# Nanobody variants against an Exiguobacterium transcriptional regulator

The target was a helix-turn-helix transcriptional regulator from Exiguobacterium.

Target sequence: MNDAFLALIEFRRKKSKLTRREVAQRLEVDTSTYYRKESGKTEFTATEIFRVISLLGMEKDVEQQIFLNKGCVKATEEC

Starting nanobody, numbered sequentially along the chain: EVQLVESGGGLVQPGGSLTLSCAASGFTFSLNIMAWYRQAPGKKRELVAFIKIDGSTNYMDSVKGRFTISRDNAKNSVYLQMNSLRAEDTAVYYCAAVQVYNSNSSWGQGTLVTVSS

A model of the two together, with the target as the first chain:
Amino acid sequence: MNDAFLALIEFRRKKSKLTRREVAQRLEVDTSTYYRKESGKTEFTATEIFRVISLLGMEKDVEQQIFLNKGCVKATEEC
Amino acid sequence: EVQLVESGGGLVQPGGSLTLSCAASGFTFSLNIMAWYRQAPGKKRELVAFIKIDGSTNYMDSVKGRFTISRDNAKNSVYLQMNSLRAEDTAVYYCAAVQVYNSNSSWGQGTLVTVSS
Repeated sequence: MNDAFLALIEFRRKKSKLTRREVAQRLEVDTSTYYRKESGKTEFTATEIFRVISLLGMEKDVEQQIFLNKGCVKATEEC
Repeated sequence: EVQLVESGGGLVQPGGSLTLSCAASGFTFSLNIMAWYRQAPGKKRELVAFIKIDGSTNYMDSVKGRFTISRDNAKNSVYLQMNSLRAEDTAVYYCAAVQVYNSNSSWGQGTLVTVSS
């Protein structure tokens, strides 16, 4: 679990003035389930991570890291 | 191995200024978002500011206009200029790389900032 990244999720949620309940509703998960995921007690699924990134407008925060750290290393197969 | 060494903390009066520094090693510094976090006693660690690979910056609302994050990729260093300090800024400050795919975060010892008359 990457708690530096989870803190960025919380930072962006607060910047958007969204409660955990509001984000949970948008992700169609229980508020308690979302709280556990944002606090690092339960992991987000890959689908949930992409939905959180989209909901909070984080695409530009993370695109370079995804591209440079994973996509290009795996680019021999599917970049 | 990843190493992060924060420095520049100290005791300062309200309204004062400090510059924090972070020396990083063990990863490709220029390819990572770098951030400053802080943790006051009894509170969880919170993100204060971050600087992206392209140099663009973001700040928490309570420090905007008072704090400035910057980076020097040649020195593998990130900085936090803190002005107009308030008692609420008292905390241990940490730098870190923010990575989506890293399963564990690496933290240094931090540097203590105390704002008190």

All structures and binding outcomes here were predicted by computation, and none was measured.

## CDR2 and CDR3 against the target's helices

The first candidate, N58W+V98W, ranked lower than the start. In CDR2, N58 had rested on target F11, while V98 in CDR3 had sat against target F5 and L8. The variant could not be placed reliably, so crowding by the tryptophans was only a guess.

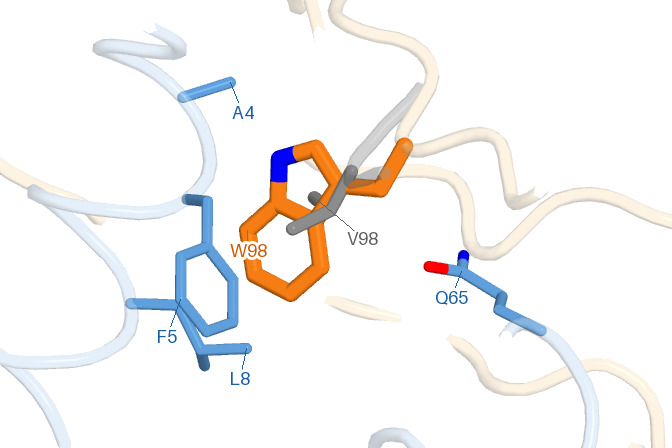
V98W laid onto the earlier pose near target F5, L8 and Q65, with the old side chain gray, the new orange and target residues blue. These views use one predicted model apiece and draw its polar contacts as dashes; a bond that most other predictions lack is treated as absent in the text.

I53M+N58I, both in CDR2, also ranked lower. The methionine gave up contact with target Q64 and only grazed target K60 and D61. I58 still met target F11, but the binder shifted and its L47 and F50 came off that ring, probably a costly loss of hydrophobic packing.

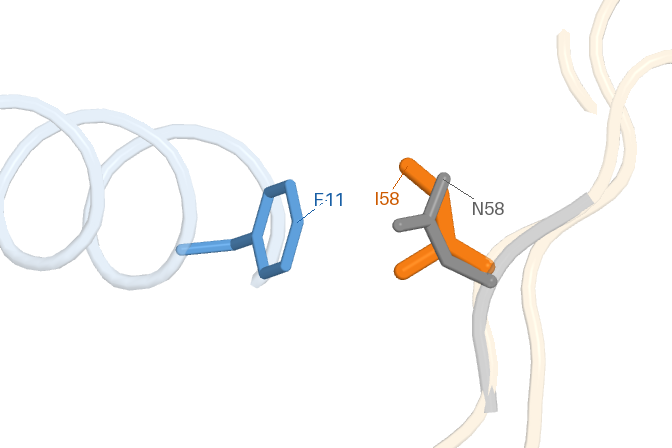
N58I beside target F11, with the old binder laid onto the new pose.

V98E+V100F ranked far lower. These CDR3 valines had covered target F5, L8 and V62, and no dependable pose emerged without them. A charge on that greasy surface or an oversized ring could each have been responsible.

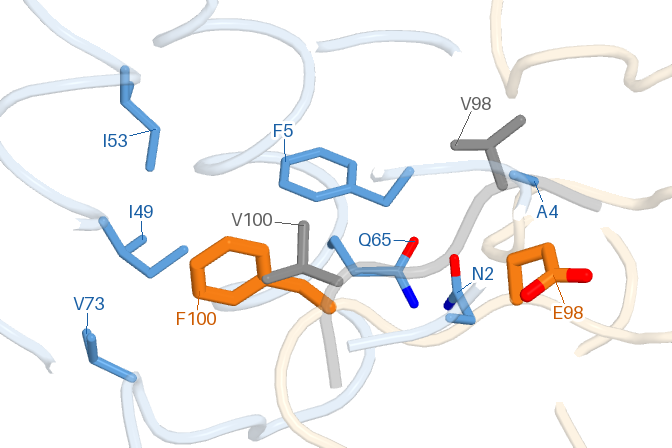
V98E and V100F near target A4, F5, I49 and Q65.

I33L+Y101W ranked higher and became the working design. In CDR1, L33 lay against target D61 as isoleucine had, though nearby L31 lost target L68. In CDR3, W101 exchanged the tyrosine's contacts with target I66 and K70 for Q65 and N69, adding a hydrogen bond to the Q65 backbone. The indole seemed the likelier contributor, but neither change was tested alone.

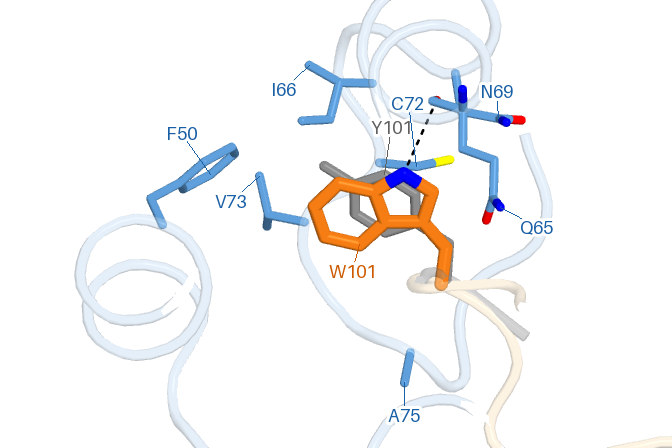
Y101W among target Q65, I66 and N69.

N58D+Q99N ranked below this new working design. D58 stayed on target F11 and added salt bridges to target R12 and K15. In CDR3, the shorter N99 kept a backbone hydrogen bond to target N2 but no longer reached target Q65, a loss that may have outweighed the charge pairs.

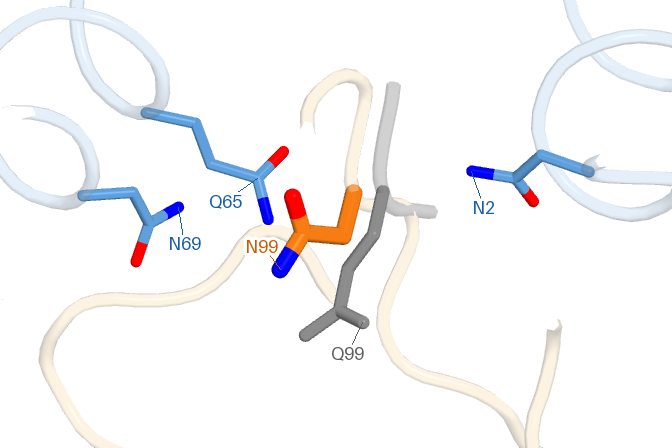
Q99N near target N2, Q65 and N69.

With V98I+W101E the design ranked much lower. I98 still lay on target F5 and L8 but lost its backbone hydrogen bond to target Q65. E101 hardly engaged the surface the indole had covered, so both positions had let go of Q65, which plausibly explained the drop.

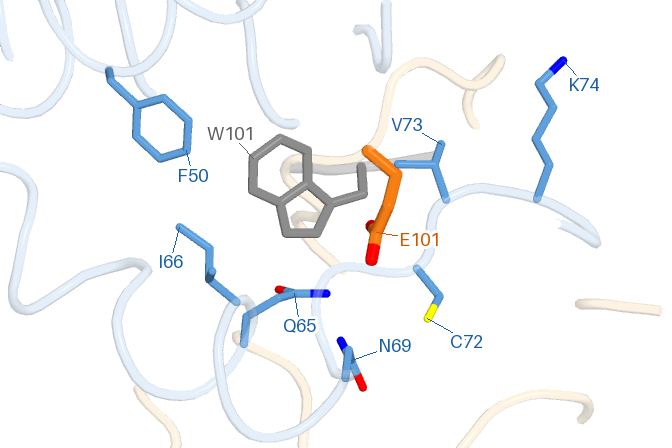
W101E near target Q65, I66 and N69.

W101L+N102R ranked about level and was not kept. Leucine held on to target N69 but not Q65, while CDR3 residue 102 went from brushing target N2 to bonding with it through the backbone. The loss and gain may have cancelled.

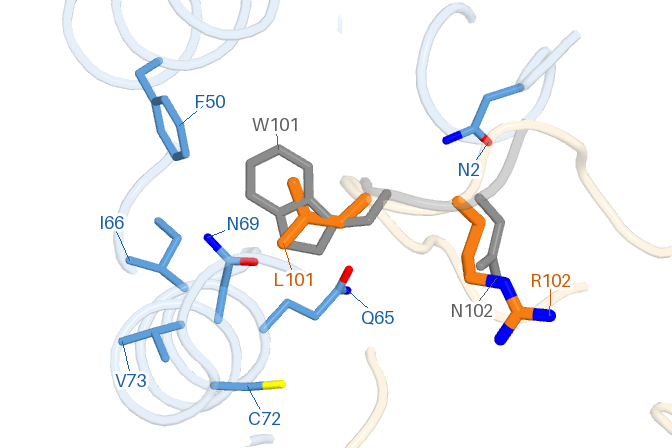
W101L and N102R with target N2, Q65 and N69.

## The loops around target D61, F11 and the amino terminus

L33H+Q99L ranked lower. H33 added a hydrogen bond to the backbone of target K60, but L99 lost the bond to target N2 and most contact with Q65. Binder F50 also left target F11, and binder V98 left target F5. New polar contacts elsewhere apparently did not compensate.

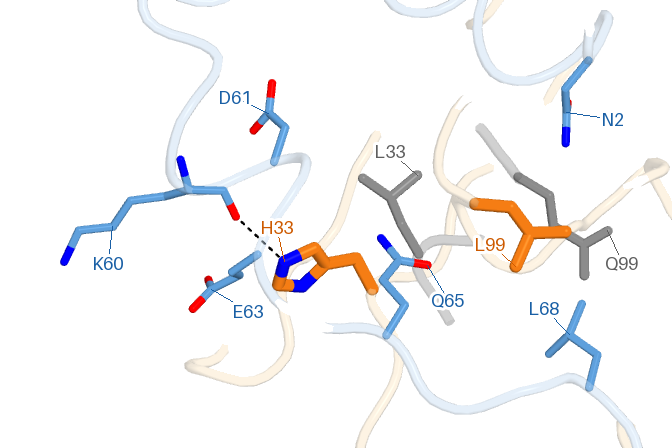
L33H and Q99L near target N2, K60, D61 and Q65.

L33F+S103Y likewise ranked below the working design. F33 remained on target D61, and Y103 in CDR3 reached target F5 and I49. The binder moved, however, and its V98 lost both target L8 and the bond to Q65. The added aromatic packing seemed to come at the expense of the existing fit.

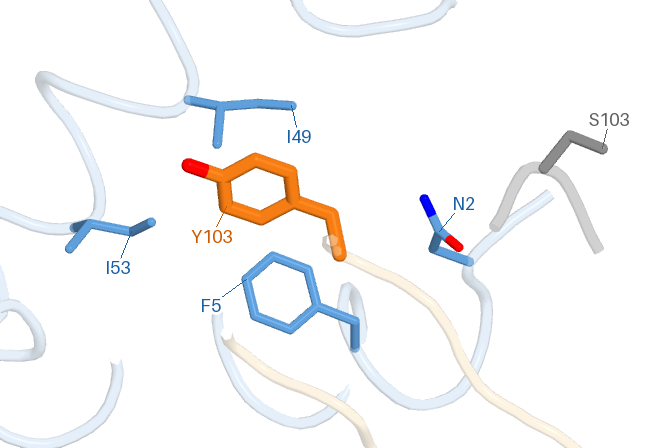
S103Y near target N2, F5 and I49, with the old binder laid onto the new pose.

N58Y+V100N ranked far lower. No trustworthy pose was available to explain it. V100 had nestled against target F5 and V62, where a polar amide would be expected to fit poorly, although the larger side chain beside target F11 may also have mattered.

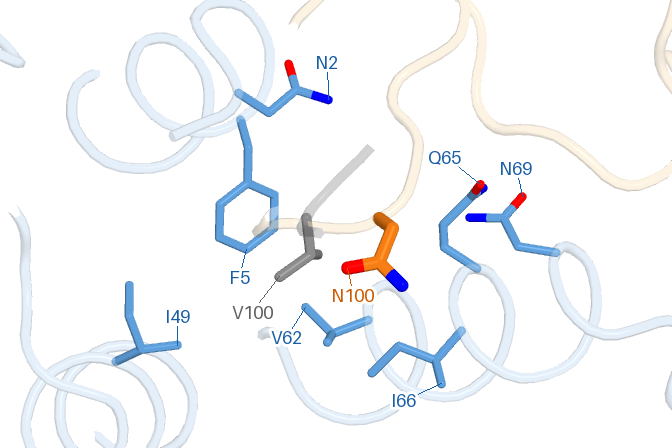
V100N near target F5, V62 and Q65.

N58D+N102R ranked higher, and both changes were carried forward. D58 again paired with target R12 and K15, basic neighbors well suited to a carboxylate. R102 made its backbone bond to target N2, touched A75 and formed a salt bridge with E77. Each change had appeared earlier without a gain, suggesting that their former partners, Q99N and W101L, had been liabilities, or that these two worked best together.

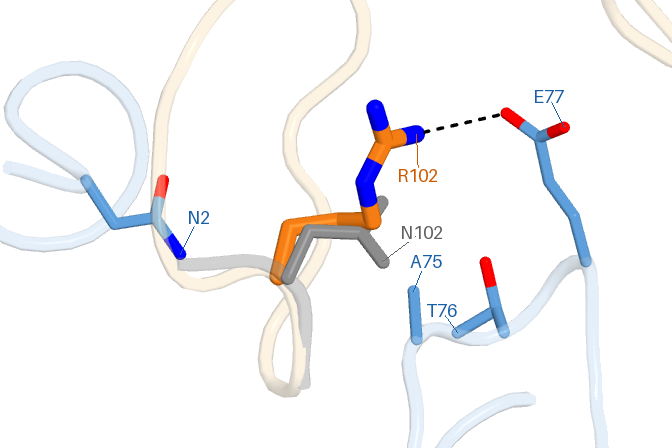
N102R with target N2, A75 and E77.

L31R+Y59F ranked higher again and became the working design. In CDR1, R31 only skimmed target Q64, where leucine had made no steady contact. In CDR2, F59 kept the tyrosine's backbone bond to target K15. Binder V100 gained a backbone bond to target N2, but the salt bridge from binder R102 and some packing disappeared, so the contacts did not clearly explain the gain.

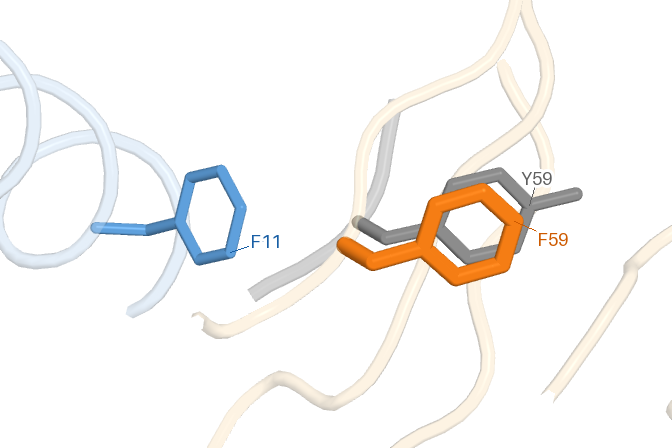
Y59F beside target F11.

## The CDR2 face and its neighbors

R31N+F50E ranked lower. Residue 31 stayed at the fringe, near target Q64. In CDR2, F50 had spanned target L8, F11 and R12; glutamate kept F11 and paired with R12 but abandoned L8. Binder D58 meanwhile lost its own bridge to R12, so hydrophobic contact seemed to have been spent merely to move a salt bridge.

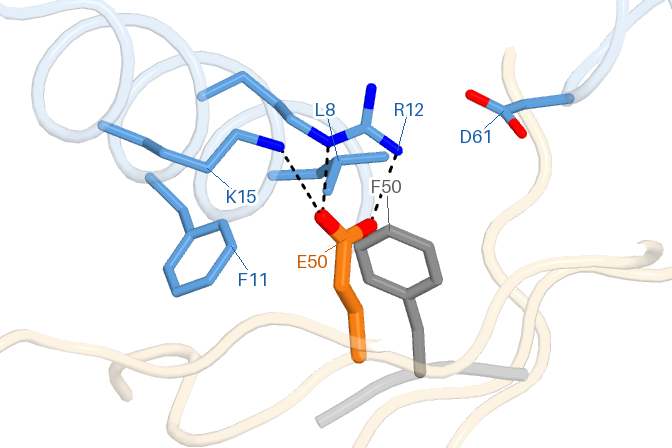
F50E among target L8, F11 and R12.

I53P+N104S left the ranking essentially unchanged and was not adopted. Proline dropped the contact with target Q64, which binder R31 picked up, and S104 in CDR3 lost the hydrogen bond to the backbone of target M1. Neither original side chain appeared essential here.

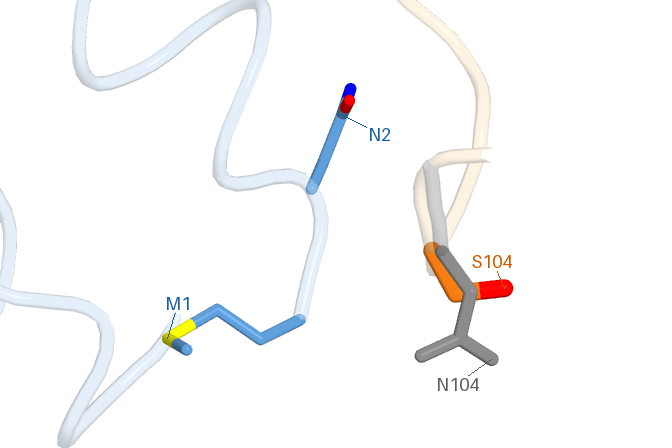
N104S beside target M1 and N2.

R31Q+I53N ranked lower. Q31 settled against target Q64 as N53 withdrew from it. Farther away, binder D58 lost its bridge to target R12, and binder V100 and S105 lost backbone bonds to target N2 and M1. The previous candidate had shed the same bridge without penalty, making the backbone bonds the more plausible cause.

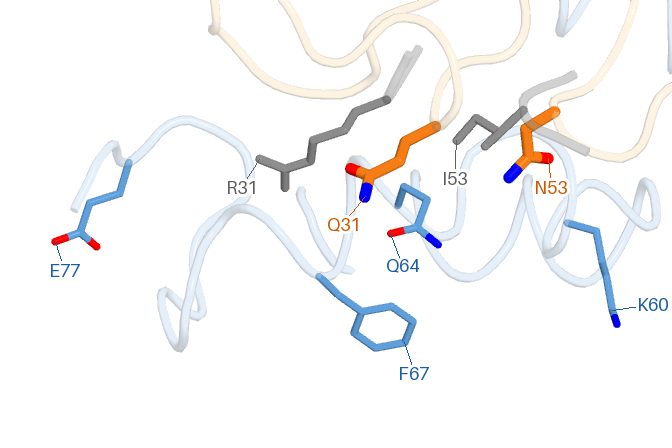
R31Q and I53N near target K60 and Q64.

K52R+S103A ranked about the same, leaving the working design in place. In CDR2, R52 reached target K60 and formed a salt bridge with target D61, yet remained close to the like charge of target R12. A103 preserved the main-chain bonds to target M1 and N2, which needed no serine hydroxyl. The extra contacts brought no evident benefit.

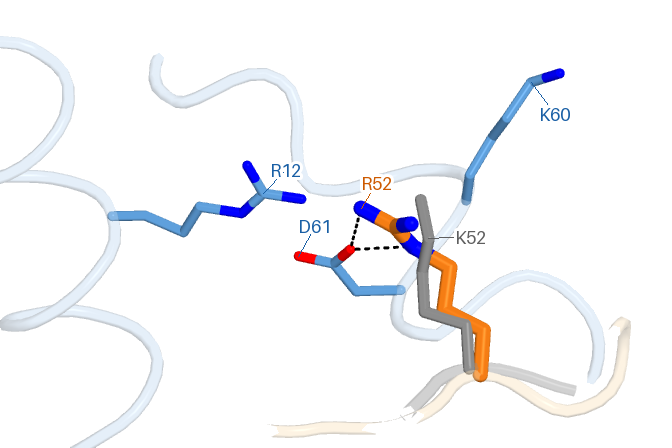
K52R with target R12, K60 and D61.

## CDR3 between target F5 and Q65

V100I+S103T ranked far lower. I100 retained the valine's packing on target F5, V62 and Q65 but lost its bond to N2. T103 made no lasting contact, and binder R102 and N104 also lost their bonds to the target's first two residues. Extra bulk or new branching may have pried the loop from the amino terminus.

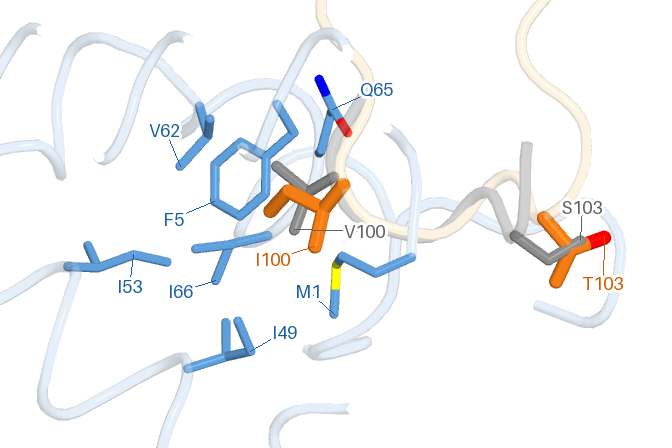
V100I and S103T near target M1, F5, V62 and Q65.

V100I+W101R ranked lower too, though less severely. This time I100 kept backbone bonds to both target N2 and Q65, hinting that threonine had contributed to the previous fall. In the working design W101 had come to lie on target A46, I49 and F50. Arginine left that hydrophobic patch for target A75 and T76, probably a poor exchange.

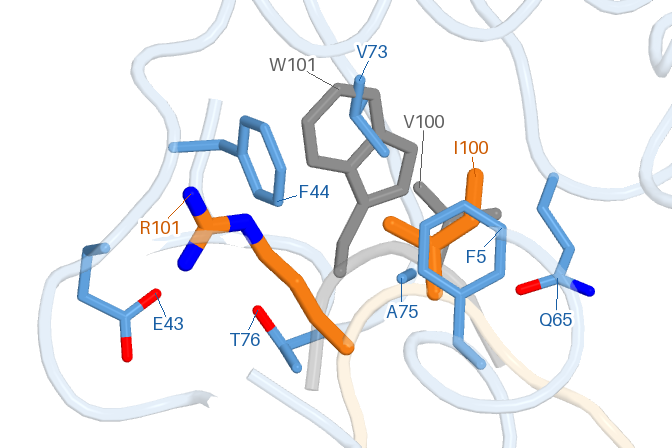
V100I and W101R near target F5, Q65, A75 and T76.

L33K+V100H ranked far below the working design. K33 formed a salt bridge with target D61 but also approached the positive charge of target R12. H100 kept its backbone bonds while losing target F5 and V62, and binder V98 slipped off F5 as well. Disruption of that nonpolar cluster was a likely cause, though the lysine's share could not be separated.

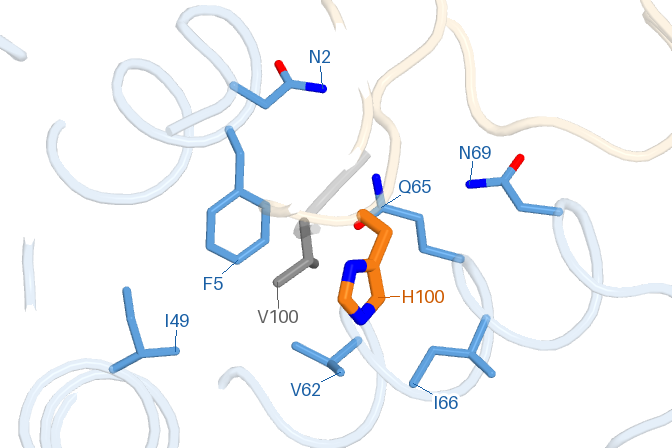
V100H among target F5, V62, Q65 and I66.

## The whole interface

The best design was L31R+I33L+N58D+Y59F+Y101W+N102R. It ranked far higher than the start, and its interface was predicted with moderate confidence.

Final sequence: EVQLVESGGGLVQPGGSLTLSCAASGFTFSRNLMAWYRQAPGKKRELVAFIKIDGSTDFMDSVKGRFTISRDNAKNSVYLQMNSLRAEDTAVYYCAAVQVWRSNSSWGQGTLVTVSS

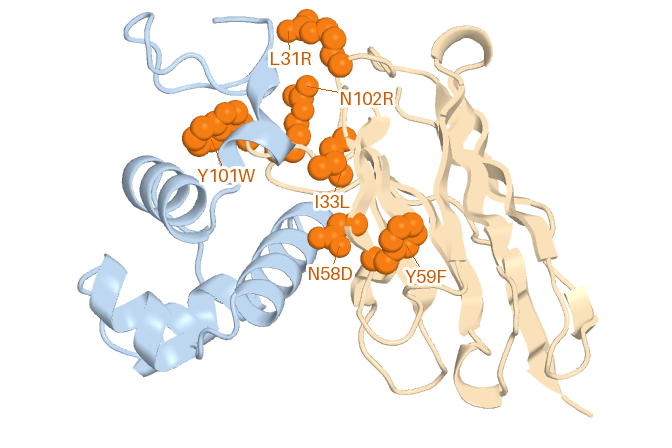
The final complex, with the target pale blue, the binder pale orange and side chains that differ from the start as orange spheres.

The predictions favored a closely fitted hydrophobic center: valines at binder positions 98 and 100 over target F5, L8 and V62, and binder L47 and F50 over target L8 and F11. Every candidate that replaced either valine ranked lower, although each carried a second change. At binder position 101 they favored tryptophan, which could cover nonpolar surface while donating a hydrogen bond to the backbone of target Q65.

Around that center, the preferred design had leucine at 33 against target D61, aspartate at 58 facing target R12 and K15, glutamine at 99 and arginine at 102. Its CDR3 ran along the target's amino terminus, held largely by backbone bonds, with a small residue at 103. Framework Y37 and W107 covered target A4, while binder K44 and D61 paired with target E10 and K15, respectively.

The predictions argued against bulky or polar replacements at binder positions 98 and 100, charges at 50 or 101, and larger or branched residues at 103. Added salt bridges or aromatic contacts were generally not favored when they came with a loss of central packing or of backbone bonds to target N2 and Q65.